# Designing a nanobody against a putative glutamate 5-kinase

The target is a putative glutamate 5-kinase from an unclassified Paenibacillus, possibly just one domain of it.

Target sequence: MKKQWVSFHSQPQGSITVDEGAETALLTGGKSLLPAGIRGSEGDYHPGDVVEVRNLHQETIGRGVVNYAAWQVQAAAGLSSDEVRQRLDVSRIEVIHRDEWVPM

Starting nanobody, numbered sequentially along the chain: QVQLVESGGGSVQAGGSLRLSCAASGVTSSLAFMGWFRQAPGKQREFVAAISLSRGPTYYADSVKGRFTITRDNAKNTMYLQMDSLKPEDTAVYYCNALPKIWIIGAPDYWGQGTQVTVSS

A model of the two together, with the target as the first chain:
């Protein structure tokens, strides 16, 4: 299972800070992390890497596999899906897909 | 703080080449990526290319793949954009950009002042 593998066998390559809405969506809603909920980033990560996800209080809320490099996260943060598609050449809109996310 | 200074812009005919440089100074060890964006008059600033400063992968906008090459010289803290097979559509002000290892929304971005590239048909 990708979720269990993410938990056990990976060292995070960085972190992403999310707002309260994204935190709720990830922890209780079974939702993917979208660019609109992103408020910060740390590290030099690339698609396929594992990152920590943190809330606005810098508490780790889980880990996941990113579909974006760190520079793409910075360019996309806070934007709607339509805005991201207009400005960036991303193959997936989900920064972290719900199936590749493990809460902690 | 990090300062970025672009150079190498100019005018060329379609099919020609230019090489842009971006020299970084200040606390450059705080950076994770460097890259290029461009802005044509009346249009939004758009991504062109980026390079990781630690692991080396490069990224390109679809419109420039196969024509532009981003590289860096770690010894000089300088990033380059080799632009070949230039088209009139590439005419824009090109901006060097840097992403710190730690970034939060609303924090000041690192941008150069821009360098004009003009490609005539």
């Amino acid at each position: 299972m990708k979720k269990q593998w993410v938990s056990f066998h990976s060292q995070p390559q960085g972190s992403i800070t999310v707002d309260e809405g994204a935190e709720t969506a990830l922890l209780t809603g079974g939702k993917s992390l979208l660019p609109a909920g992103i408020r910060g980033s740390e590290g030099d990560y690339h698609p396929g890497d594992v990152v920590e996800v943190r809330n606005l209080h810098q508490e780790t809320i889980g880990r996941g596999v990113v579909n974006y490099a760190a520079w793409q996260v910075q360019a996309a943060a806070g934007l709607s899906s339509d805005e991201v598609r207009q400005r960036l050449d991303v193959s997936r809109i989900e920064v972290i897909h719900r199936d590749e996310w493990v809460p902690m | 703080q990090v300062q970025l200074v672009e150079s190498g812009g100019g005018s060329v005919q379609a099919g020609g080449s230019l090489r842009l440089s971006c020299a970084a100074s200040g606390v450059t060890s705080s950076l994770a990526f460097m890259g290029w964006f461009r802005q044509a008059p009346g249009k939004q600033r758009e991504f062109v290319a980026a390079i990781s400063l630690s692991r080396g992968p490069t990224y390109y906008a679809d419109s420039v793949k196969g024509r532009f090459t981003i590289t860096r010289d770690n010894a000089k803290n300088t990033m380059y954009l080799q632009m070949d097979s230039l088209k009139p559509e590439d005419t824009a002000v090109y901006y060097c950009n840097a992403l710190p290892k730690i970034w939060i929304i609303g924090a000041p971005d690192y941008w150069g002042q821009g360098t004009q590239v003009t490609v005539s048909s």

All structures here are computed, and every change in binding is a prediction rather than a measurement.

## CDR3 and the target strand

The first candidate, I104N in the binder's CDR3, is predicted to bind better than the starting design. The start has no reliable placement on the target, whereas the mutant settles with N104 just grazing target R39 and G40. A polar amide may suit a largely exposed position better than isoleucine, but such faint contact does not explain the gain. I104N becomes the incumbent, the best design so far and the basis for further mutations.

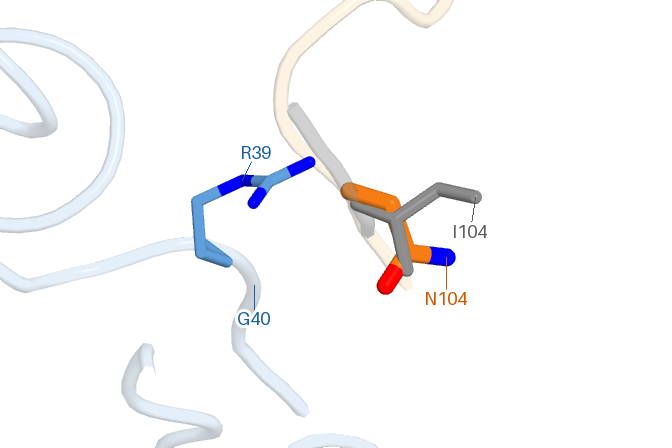
I104N beside target R39 and G40, with the old side chain in gray, the new one in orange and target residues in blue. The close-ups each come from a single predicted structure, whose polar contacts are dashed; only those that persist from model to model count as bonds in the text.

## The three CDRs and target residues 40 to 77

S52F+I102T is predicted to bind far worse. In the incumbent, S52 of CDR2 hydrogen-bonds to target D44, and I102 of CDR3 rests against target E42. The candidate has no dependable pose. Phenylalanine replaces a small hydroxyl with a bulky ring, while threonine offers less nonpolar surface than isoleucine, so either could be responsible.

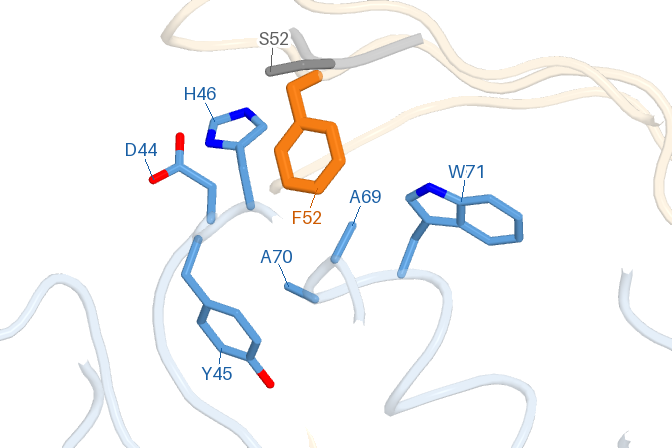
S52F with target D44, Y45, H46 and W71.

P57Y+L99P is predicted to be strongly deleterious. Binder P57, in CDR2, lies against target H46, and L99, in CDR3, covers A70, W71 and Q74 on a target helix. With both replaced, the complex is no longer modelled with confidence. Proline at 99 would shorten the side chain and constrain the backbone, but its effect cannot be separated from that of the tyrosine.

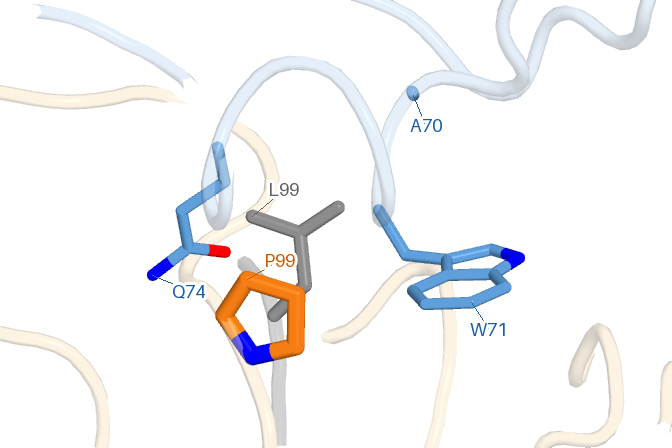
L99P, laid onto the incumbent's pose, with target A70, W71 and Q74.

The single mutation W103T is predicted to weaken binding greatly. W103 in CDR3 touches target G40, Q74 and A77, bridging strand and helix, while its backbone hydrogen-bonds to that of target S41. No reliable pose remains with threonine. The broad indole probably fills a space that a small side chain cannot, and may also hold the backbone in position for pairing.

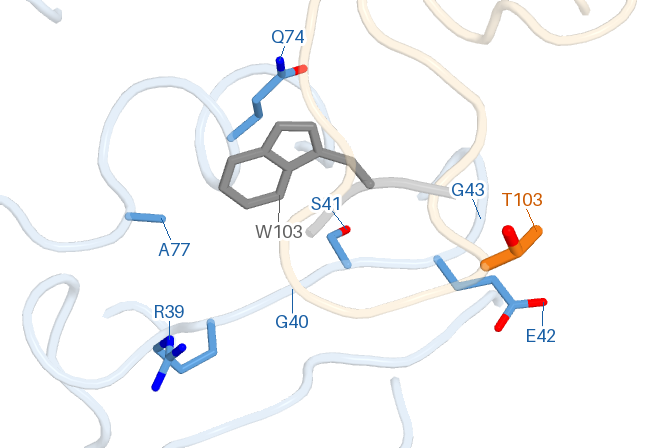
W103T, laid onto the incumbent's pose, with target G40, S41, Q74 and A77.

In CDR1, F33Q is predicted to bind worse. The binder's phenylalanine sits among target D44, H46, A70 and W71, and the glutamine version has no well-defined placement. A flexible polar side chain seems a poor substitute for a flat ring in a site that includes histidine and tryptophan.

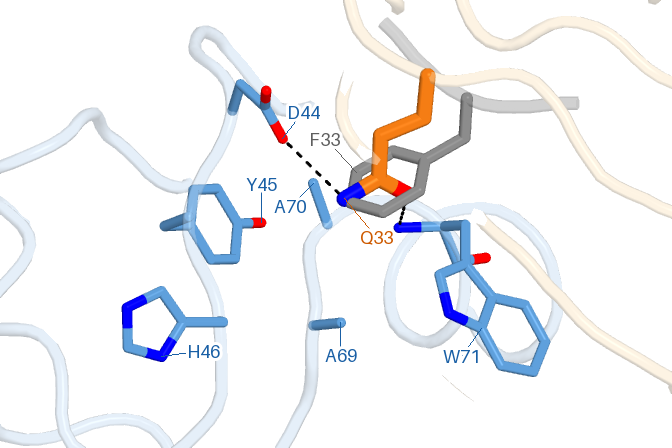
F33Q among target D44, H46, A70 and W71.

S54R, in CDR2, is also predicted to be deleterious. The serine hydrogen-bonds to target D44, and with arginine the pose becomes uncertain. Opposite charges might look like a good match, but a salt bridge needs suitable geometry, and arginine may be too long for a spot that serine reaches.

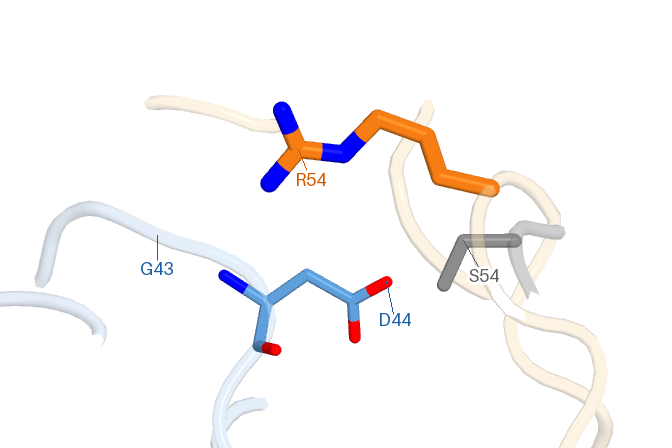
S54R near target G43 and D44.

For P57R+I102L, the prediction is weaker binding. The incumbent uses P57 against target H46 and I102 against target E42, and the candidate cannot be placed reliably. Arginine adds charge and flexibility, while leucine gives up the beta-branching that favors an extended backbone. Either may matter. The incumbent still carries only I104N.

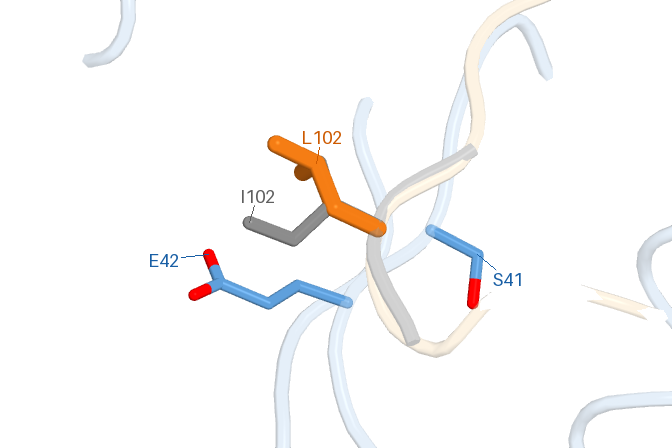
I102L beside target S41 and E42.

## Around target W71 and H46

L99F is predicted to bind far better. Leucine touches target A70, W71 and Q74, whereas phenylalanine keeps only the last two. Next door, the backbone of binder P100 gains a hydrogen bond to target Q74, while binder S52 loses its bond to target D44. The ring plausibly seats CDR3 more favorably against the helix, and the S52 bond is evidently dispensable in this setting. L99F joins I104N in the new incumbent.

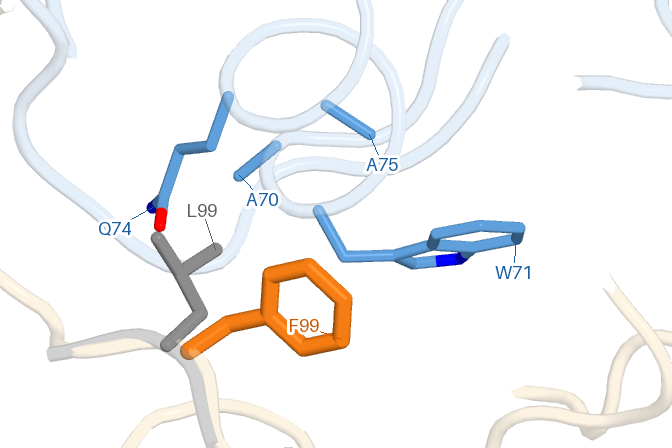
L99F against target A70, W71, Q74 and A75.

Y59K, in CDR2, is predicted to be strongly deleterious. The tyrosine hydrogen-bonds to target H46 and lies against H46, P47, A69 and W71. Lysine makes no lasting contact with the target. This patch appears to need a broad ring with a polar tip, which a thin, charged chain cannot supply.

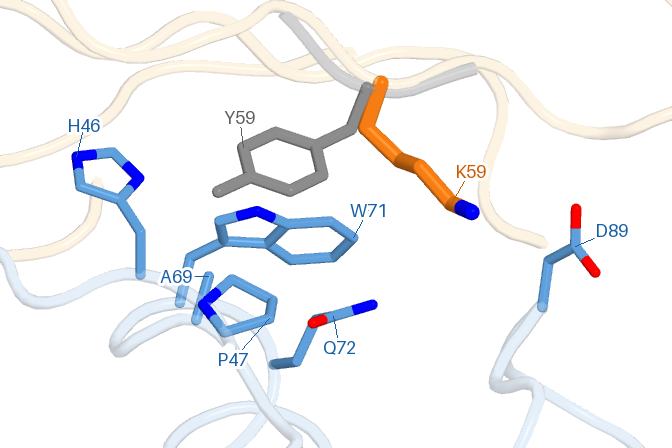
Y59K with target H46, P47, A69 and W71.

F33Y+K101R is predicted to be neutral. Of the four target residues that F33 packs against, Y33 keeps this kind of contact only with W71, but it hydrogen-bonds to H46 and to the backbone of D44 and Y45. In CDR3, R101 preserves the lysine's backbone hydrogen bond with target G43 and also leans on that residue. Meanwhile, binder Y59 loses both its bond and its packing with target H46. Gains and losses may cancel, with the two tyrosines perhaps competing for one histidine. Neither mutation is carried forward.

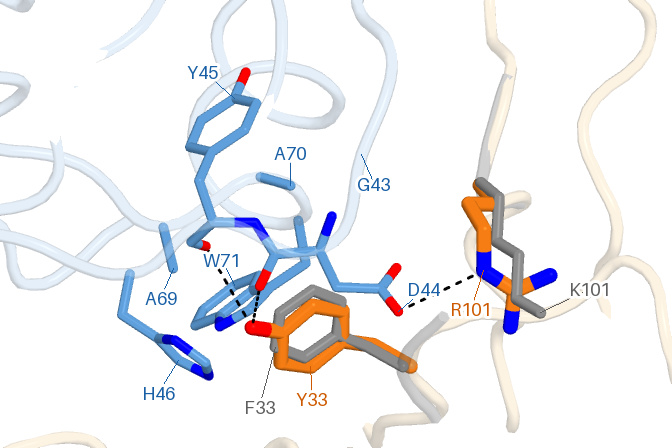
F33Y+K101R with target G43, D44, Y45, H46 and W71.

With Y59H, the binder is predicted to bind worse. Histidine still touches target W71, but the tyrosine's contacts with target H46, P47 and A69 disappear, including the hydrogen bond. Being aromatic is apparently not enough, and the smaller ring probably lacks the reach.

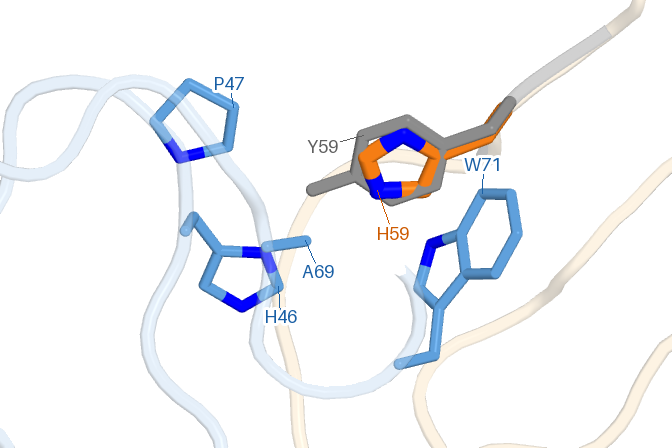
Y59H with target H46, P47, A69 and W71.

## The CDR3 backbone

I105P is predicted to be deleterious. Binder I105 both rests on target R39 and forms a backbone-to-backbone hydrogen bond with it. Proline retains the packing but not the bond. It has no amide hydrogen and restricts the chain's geometry, which likely makes it a poor partner for the edge of a strand.

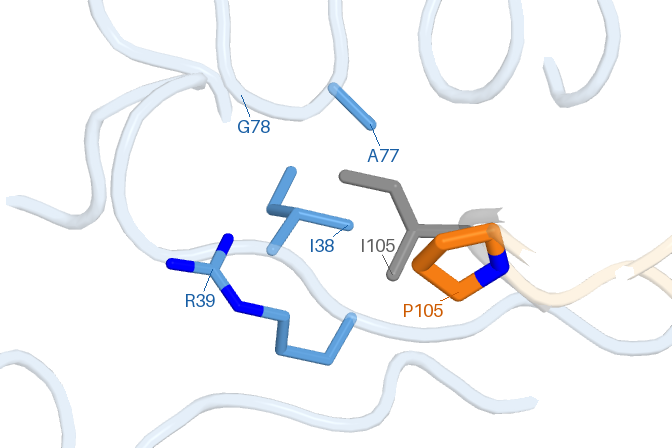
I105P near target I38, R39, A77 and G78.

K101A is predicted to bind far worse. Binder K101 pairs its backbone with that of target G43, and the alanine candidate has no trustworthy pose. Alanine could in principle make the same bond, so the contacts do not explain the loss. Since arginine is tolerated alongside F33Y, length or positive charge may matter here, close to the target's acidic E42 and D44.

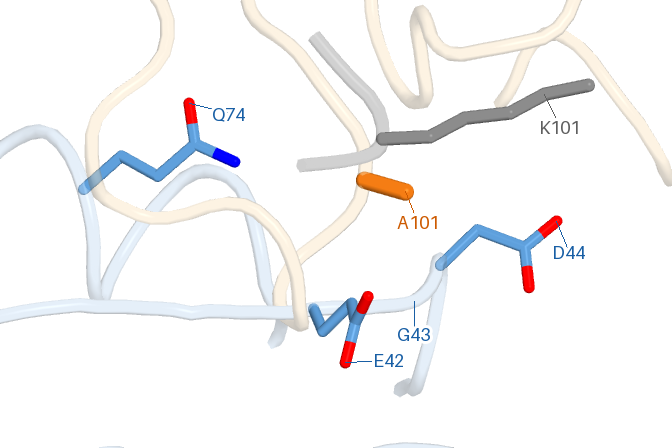
K101A, laid onto the incumbent's pose, with target E42, G43, D44 and Q74.

## The target helix and neighboring loop

The prediction for A50F+F99R is neutral. Binder position 50, in CDR2, touches target W71 as either alanine or phenylalanine. R99 keeps the contacts of F99 with target W71 and Q74 and adds A75. The framework also makes new contacts, binder Q44 with target Q86 and binder F47 with target D89. Arginine's long chain and flat guanidinium may stand in for a ring, although one mutation could be masking the cost of the other. The extra contacts bring no predicted gain, and the incumbent stays.

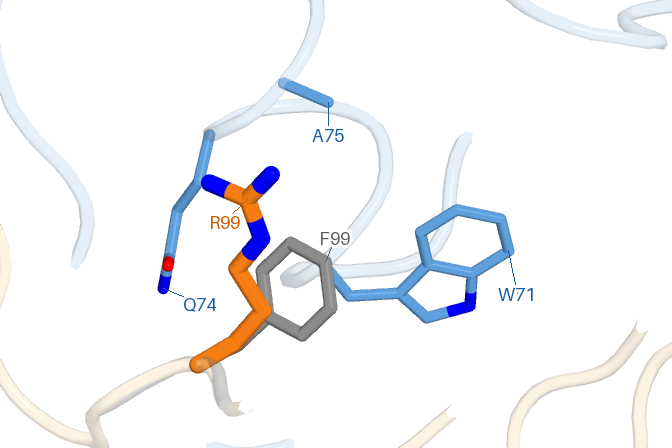
F99R against target W71, Q74 and A75.

Y59D+P100Q is predicted to be strongly deleterious. D59 touches target W71 and finds a hydrogen bond to Q72, but gives up the tyrosine's hold on H46, P47 and A69. Binder Q100 keeps the backbone bond that proline makes to target Q74. The lost contacts point to position 59, as do the earlier single mutations, though removing proline's rigidity may contribute.

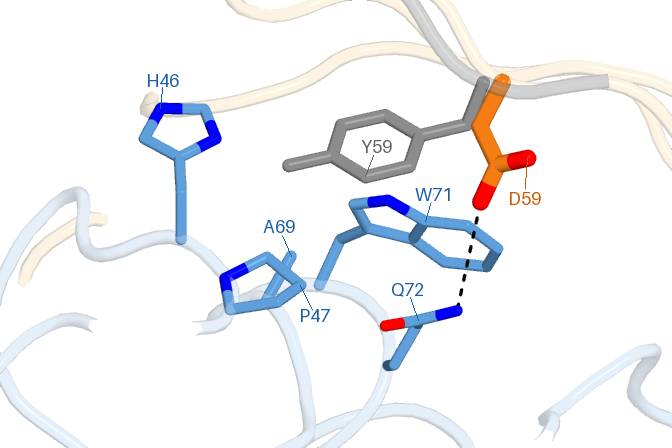
Y59D with target H46, P47, A69, W71 and Q72.

P57I+D109P is predicted to be beneficial. I57 lies against target H46, as the proline does, and CDR3 position 109 has no persistent target contact before or after. Elsewhere, binder F33 gains contact with target A69, and binder R55 now packs against and hydrogen-bonds to target H46. Isoleucine may let CDR2 settle around the histidine, or proline may steady CDR3, and neither can be credited alone. Both mutations enter the incumbent.

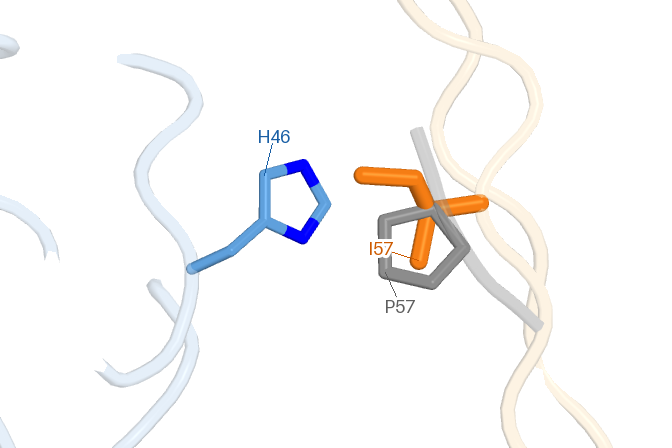
P57I beside target H46.

S54T+Y59M is predicted to bind worse. T54 preserves the serine's hydrogen bond to target D44. M59 keeps only the contact with target W71, losing H46, P47 and A69. The methionine is the likelier cause, since it offers nonpolar bulk without a ring or hydroxyl, but the two mutations are not tested separately.

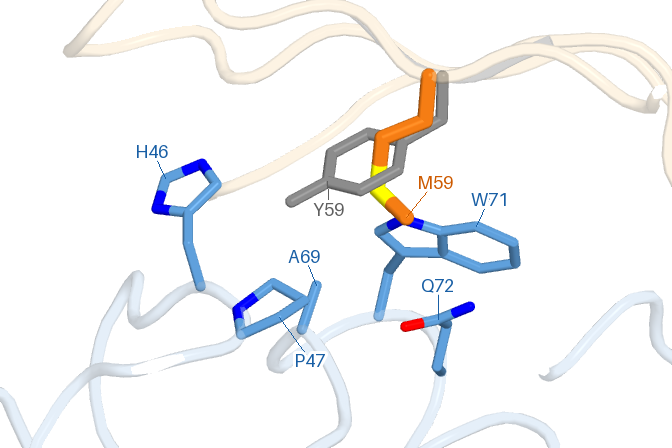
Y59M with target H46, P47, A69, W71 and Q72.

## The interface as a whole

The best design is P57I+L99F+I104N+D109P. It has a confidently modelled interface and is predicted to bind far better than the start.

Final sequence: QVQLVESGGGSVQAGGSLRLSCAASGVTSSLAFMGWFRQAPGKQREFVAAISLSRGITYYADSVKGRFTITRDNAKNTMYLQMDSLKPEDTAVYYCNAFPKIWNIGAPPYWGQGTQVTVSS

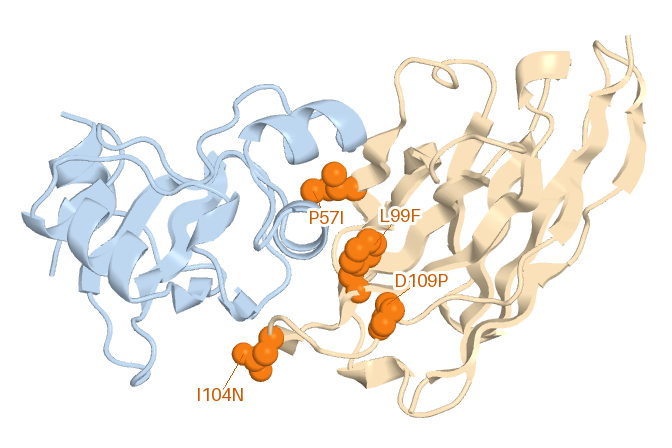
The final complex, with the target in pale blue, the binder in pale orange and side chains that differ from the start as orange spheres.

The predictions favor a binder that covers target W71 and H46 with aromatic side chains. Binder F33 and Y59 each touch both, while F47, A50 and F99 add to the cover on W71. Position 59 favors tyrosine, as every candidate replacing it is predicted to bind worse. Position 33 favors a ring over glutamine, and position 99 favors phenylalanine over leucine. Tyrosine at 33 and arginine at 99 are tolerated within the pairs tried.

Along target R39 to G43, the predictions favor backbone pairing through binder K101, W103 and I105. That goes with a long, basic side chain at 101, the large tryptophan at 103, and asparagine rather than isoleucine at 104. In CDR2, a small hydroxyl side chain at 54 suits target D44, while I57 and R55 flank target H46, with R55 also forming a salt bridge to target D49. Isoleucine at 57 is supported only together with proline at 109. Binder D62 lies near the like-charged target D89, a possible repulsion that remains untested.

The predictions argue against shrinking binder residues 101 or 103, putting proline at 105, lengthening 54 to arginine, or trading the rings at 33 and 59 for flexible polar or charged side chains.